# Mutating a nanobody against the AgiA carrier domain

The target is the carrier domain of the nonribosomal peptide synthetase AgiA from Aspergillus flavus.

Target sequence: LPESPAERLLVATCANILGTTLHAVSMDSTFIALGGNSLLAMRLLAALRQEGMNCSLRDLLTPMTLGDVARAMSPSS

Starting nanobody, numbered sequentially along its chain: QVQLVESGGGSVQAGGSLRLSCVASGDTLYLNALGWFRQAPGKEREGVAALRIVPDGTYYADSVKGRFTVSLDNAKNTVYLQMNSLKPEDTALYYCAASPFSFSLSDPYDSNIYWGQGTQVTVSA

The two are predicted to dock like this:
């Protein structure tokens, strides 16, 4: 389960972009394993930026867990 | 599914204070924006105050800046609106709002917003 506000925002945004439920988005999964691809990653980045947060495309397309992605996210300035 | 229950409304004289409370229940873990809108008779619903948890921030309509304060008690899943220096123009039905995503005080039509039932605030001259 997500423990930080950043983790919770990432899970909610991933579920929205992937068209799935919150419970289907595990912090221990990678974005690709959840059905993500490069197009969906770009949409996720745009949605996170709209929420005031930045995430790198590289982090989403490598075998990096969503937990690790959330720790690497930063506020947009 | 999120349920929002407002309380604390009532009648006060101009210059008085009220504190509104909104208790959130249900699937509240993912809420990231919480706040208050209001609607006077014959007017559009308008945003009053909101907070965002990450990245953190608070936002106020110009008409209430310096008089109203929004706050969150995360342990109680309760968002508050402290209303000071109340004016007759503040008379309205006040609605609690919550969402997993940011919402604009100028857009009450965002489909991601969960709404409470409203609590009446009446300020007499």
């Amino acid at each position: 389960l997500p423990e930080s506000p950043a983790e919770r925002l990432l899970v909610a945004t991933c579920a929205n972009i992937l068209g799935t439920t919150l419970h289907a988005v595990s912090m221990d999964s990678t974005f690709i394993a959840l059905g993500g691809n490069s197009l969906l990653a770009m949409r996720l980045l745009a949605a996170l930026r709209q929420e005031g947060m930045n995430c790198s495309l590289r982090d989403l397309l490598t075998p990096m867990t969503l937990g690790d992605v959330a720790r690497a996210m930063s506020p947009s300035s | 599914q999120v349920q929002l229950v407002e309380s604390g409304g009532g009648s006060v004289q101009a210059g008085g204070s009220l504190r509104l409370s909104c208790v959130a229940s249900g699937d509240t873990l993912y809420l990231n924006a919480l706040g208050w809108f209001r609607q006077a008779p014959g007017k559009e619903r308008e945003g009053v105050a909101a907070l965002r948890i990450v990245p953190d921030g608070t936002y106020y309509a110009d008409s209430v800046k310096g008089r109203f304060t929004v706050s969150l008690d995360n342990a109680k899943n309760t968002v508050y609106l402290q209303m000071n220096s109340l004016k007759p123009e503040d008379t309205a039905l006040y609605y609690c709002a919550a969402s997993p995503f940011s919402f604009s005080l100028s857009d009450p039509y965002d489909s991601n917003i969960y709404w409470g039932q409203g609590t009446q605030v009446t300020v007499s001259a």

All structures, and all effects of mutations on binding, are computed rather than measured.

1. Judged against the starting nanobody, which serves as the template, S102Q confers no predicted change in binding. In CDR3, S102 hydrogen-bonds to target E51 through both its backbone and its side chain. Glutamine keeps only the backbone bond, which suggests that the serine hydroxyl is dispensable. The template stays as it is unless a design improves on it.

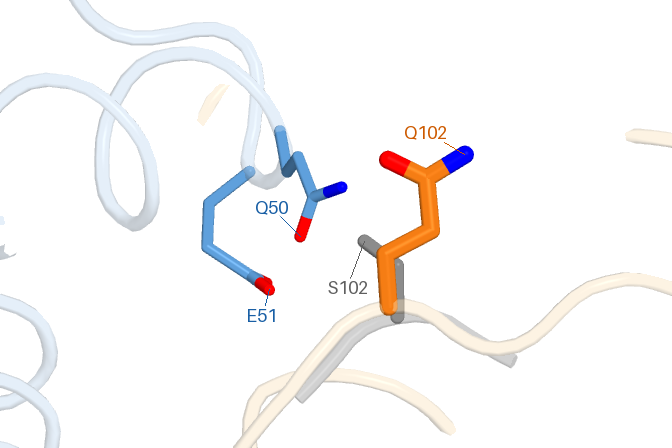
S102Q beside target Q50 and E51, with the old side chain gray, the new one orange and target residues blue. Throughout, dashed lines are the polar contacts of just the one model drawn; a bond that most other predictions lack is treated as absent in the text.

2. The L29F+R52L design is predicted to associate far less readily than the template. In the template, L29 in CDR1 rests against target R8, and R52 in CDR2 grazes target E51. The mutant cannot be placed reliably on the target. Losing a positive charge near the glutamate may be costly, but the two mutations cannot be separated here.

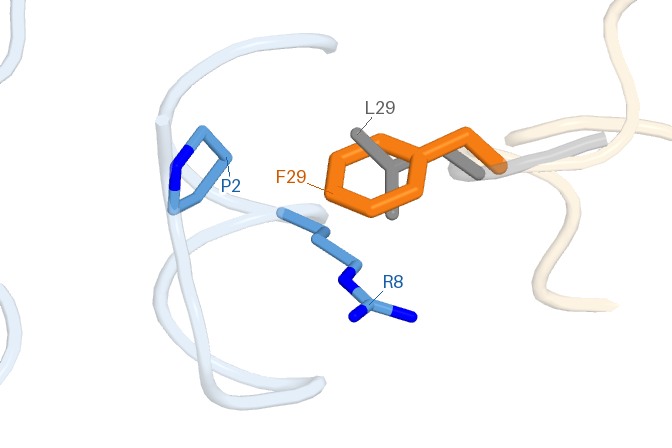
L29F with target P2 and R8.

3. The model suggests that S102Y leaves affinity about where it was. Like glutamine, tyrosine gives up the side-chain hydrogen bond to target E51 and retains the backbone one. The position apparently has room for an aromatic ring but gains nothing from it.

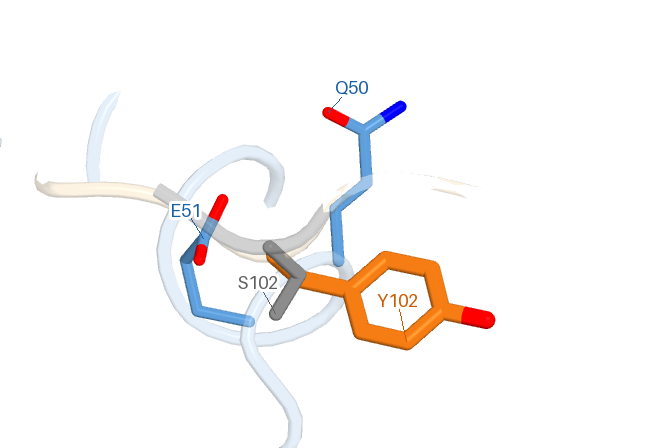
S102Y with target Q50 and E51.

4. If L29S+Y30F is made, binding is expected to be far poorer. The template's Y30 lies against target P2, R8, V11 and L22, while L29 also meets R8. The mutant has no dependable bound structure. Either the lost leucine bulk or the missing tyrosine hydroxyl could undermine this CDR1 patch.

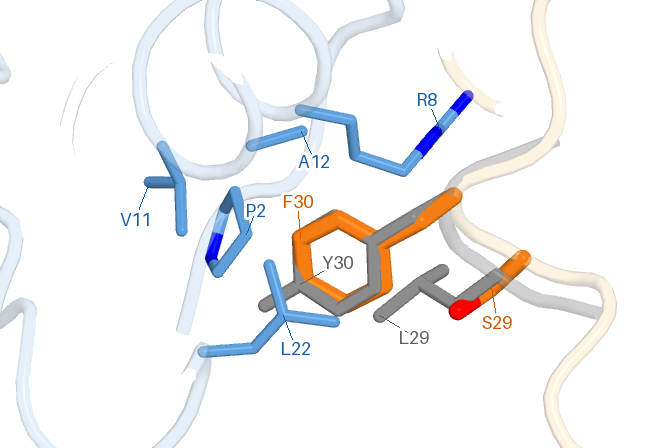
L29S+Y30F with target P2, R8, V11 and L22.

5. In predicted binding, the L29R design parallels the template. Where leucine packs against target R8, arginine only brushes that residue and target L1. Since looser contact and a like charge near R8 are tolerated, the leucine's packing seems to contribute little.

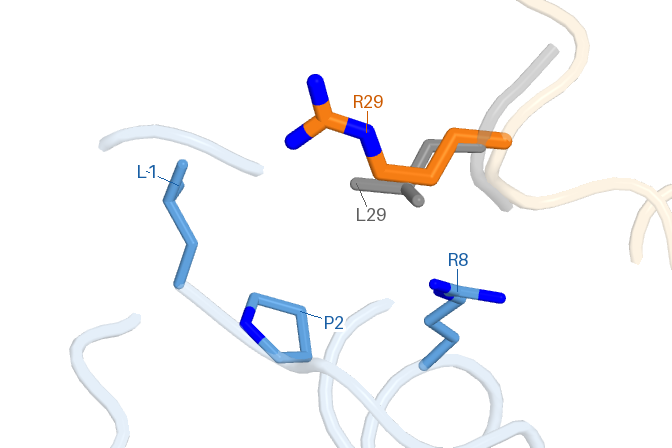
L29R with target L1, P2 and R8.

6. Compared with the template, I53A confers diminished binding in the model. I53 in CDR2 sits against target P5, a helical residue, and the alanine mutant has no well-defined placement. A methyl group may be too small to cover the proline or to support the shape of CDR2.

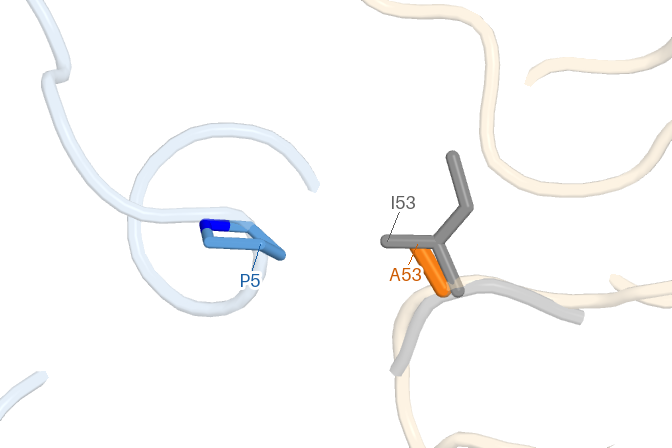
I53A with target P5.

7. The L29Y+P55K design is expected to associate about as readily as the template. Y29 packs against target P2 and R8 and hydrogen-bonds to both, reaching P2 at its backbone. In CDR2, the packing of P55 against target G52 and M53 gives way to glancing lysine contacts with target E51, G52, S76 and S77. A gain at one site may offset a loss at the other, or both may be neutral.

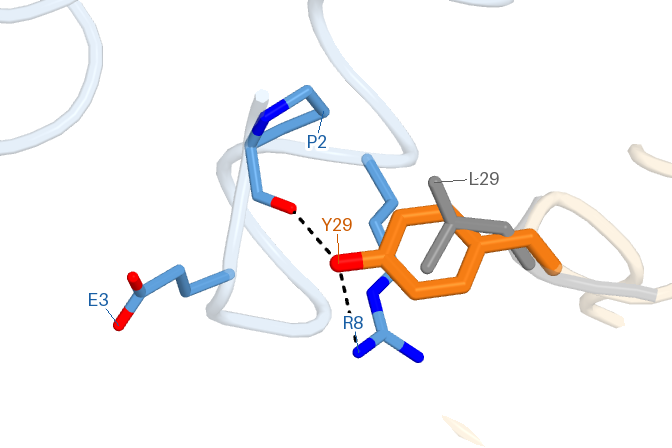
L29Y with target P2, E3 and R8.

8. The model suggests that V54F leaves affinity higher than before. V54 in CDR2 contacts target P5, L9 and M53; phenylalanine keeps P5 and M53 and exchanges L9 for A6. The neighbouring I53 loses its contact with target P5, so the larger ring plausibly takes over in covering this nonpolar patch. This design becomes the template.

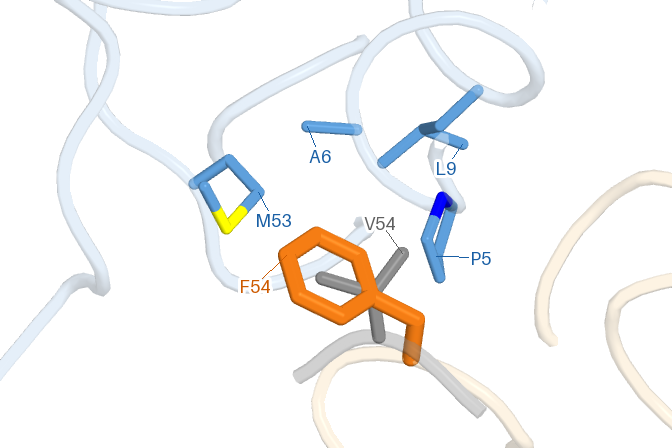
V54F with target P5, A6, L9 and M53.

9. If S102L is made, predicted binding is comparable to that of the new template. Leucine cannot replace the hydroxyl's hydrogen bond to target E51, but the backbone bond persists. Nanobody R52 also gains a hydrogen bond to the backbone of E51, with no evident net benefit.

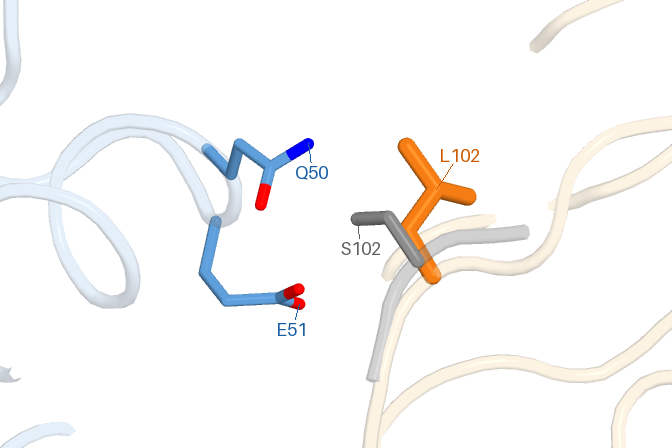
S102L with target Q50 and E51.

10. In computed binding, the N32T design underperforms the template by a wide margin. N32 in CDR1 makes only marginal contact with target L9, and the mutant yields no trustworthy complex. So faint a contact does not explain the loss. Asparagine may help to shape the binding loops in a way that branched threonine cannot.

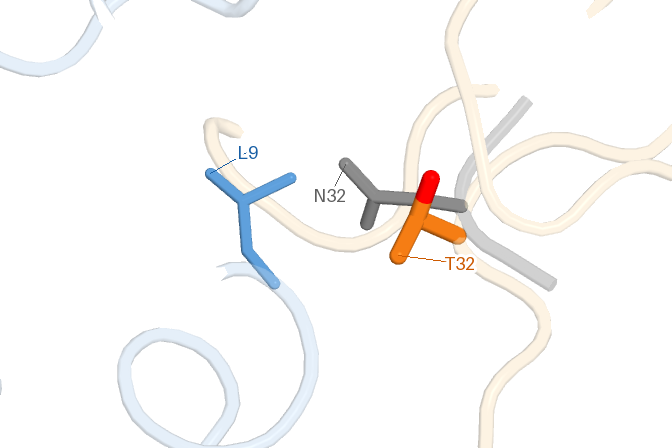
N32T with target L9.

11. Judged against the template, Y30Q+F101N confers greatly diminished predicted binding. Y30 ordinarily covers target P2, R8, V11 and L22, while F101 in CDR3 covers target A12, T13, N16 and E51. With both rings replaced by smaller polar amides, the model settles on no reliable arrangement, probably because too much packing surface is gone.

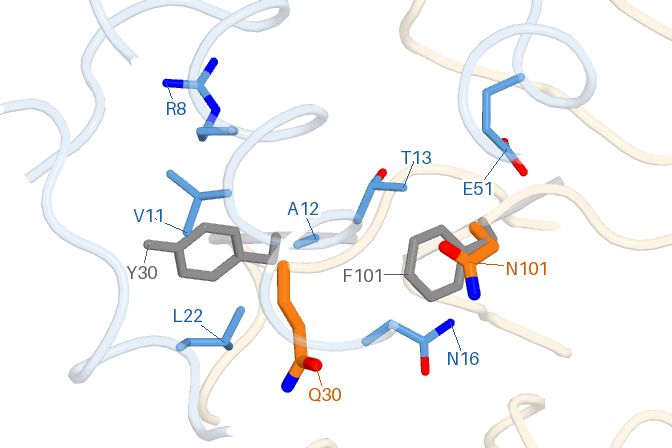
Y30Q+F101N laid onto the template's pose, with target R8, V11, A12, T13, N16, L22 and E51.

12. With F101N alone, the nanobody is predicted to associate less readily than the template. Asparagine hydrogen-bonds to target T13 and E51 and still packs against E51, but the ring's packing against A12, T13 and N16 is lost. The polar bonds appear not to compensate. The loss is milder than in design 11, implying that Y30Q adds to the damage there.

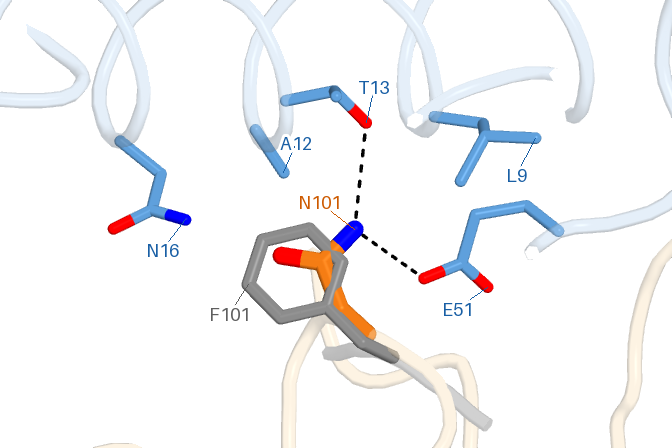
F101N with target A12, T13, N16 and E51.

13. According to the model, P100V raises affinity above the template's. P100 in CDR3 lightly touches target L9 and A12, and valine skims only A12, so these contacts do not account for the gain. Nanobody R52 now packs against target E51; removing the proline's backbone constraint may let the loops settle differently. The template now carries V54F+P100V.

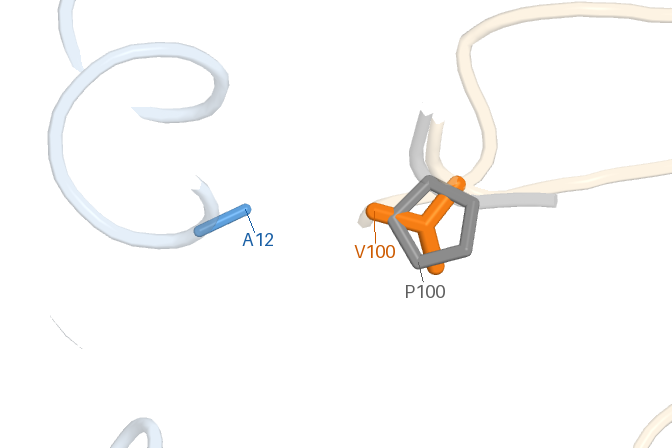
P100V with target A12.

14. If S102Q+S106R is made, binding is expected to be comparable to the template's. Glutamine again preserves just the backbone hydrogen bond to target E51. Position 106 in CDR3 makes no lasting target contact as serine or arginine, so the added charge seems to find no partner.

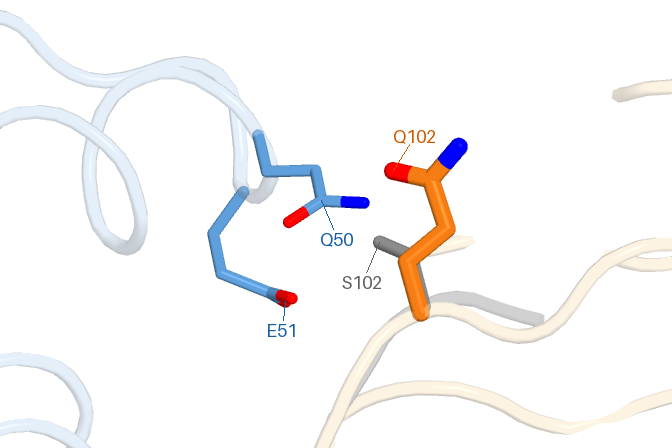
S102Q with target Q50 and E51.

15. In predicted binding, the F101L+S102P design falls far short of the template. No convincing complex emerges. Leucine offers less surface than phenylalanine to target A12, T13, N16 and E51, while proline restricts the loop and lacks the backbone NH that probably bonds to E51. Either mutation, or both, could be responsible.

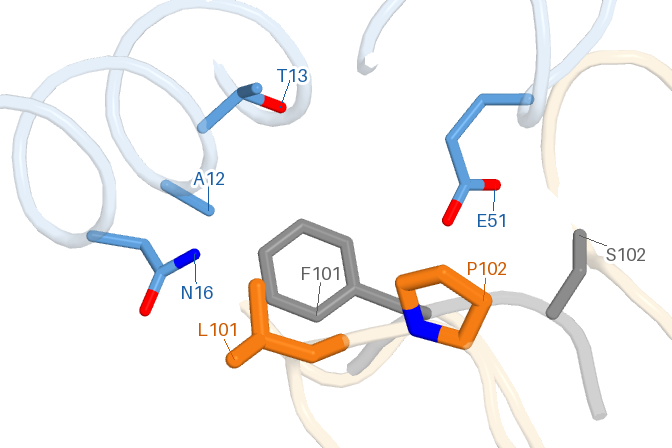
F101L+S102P with target A12, T13, N16 and E51.

16. Judged against the template, G57K+S102Q confers improved predicted binding. Position 57 in CDR2 has no stable target contact before or after. Q102 keeps the backbone bond to target E51, and nanobody R52 gains a hydrogen bond to the backbone of E51. That bond also appears in design 9 without benefit, so it is an incomplete explanation. Because S102Q is neutral in design 1, lysine may help through loop shape or charge, but G57K is never tested alone. Both mutations are kept.

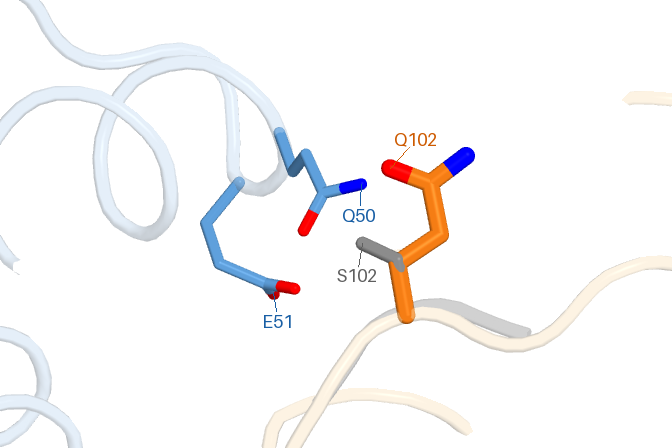
S102Q with target Q50 and E51.

The best design is V54F+G57K+P100V+S102Q. It is predicted to bind far better than the starting nanobody, and its interface is modelled with confidence.

Final sequence: QVQLVESGGGSVQAGGSLRLSCVASGDTLYLNALGWFRQAPGKEREGVAALRIFPDKTYYADSVKGRFTVSLDNAKNTVYLQMNSLKPEDTALYYCAASVFQFSLSDPYDSNIYWGQGTQVTVSA

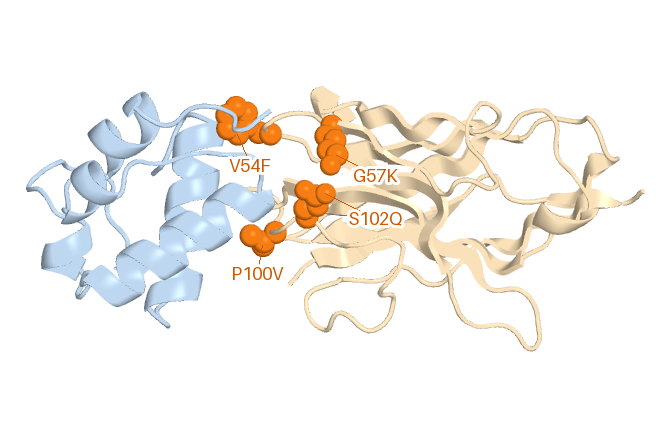
The final complex, with the target pale blue, the nanobody pale orange and the side chains of V54F+G57K+P100V+S102Q as orange spheres.

For this target, the predictions favor an aromatic side chain from each binding loop: Y30 against target P2, R8, V11 and L22; F54 against target P5, A6 and M53; and F101 against target A12, T13, N16 and E51. Nanobody P55 adds packing against target G52 and M53. Target E51 is held by R52 and by the backbone of position 102, where serine, glutamine, tyrosine and leucine all serve. Position 29 also allows some variety. At the margins, the predictions favor valine over proline at 100, and K57 together with Q102.

They disfavor shrinking I53 to alanine, replacing N32 with threonine, and trading the rings at 30 and 101 for polar amides. The pairs L29F+R52L, L29S+Y30F and F101L+S102P are also best avoided, although the share of each mutation in those predicted losses is unresolved.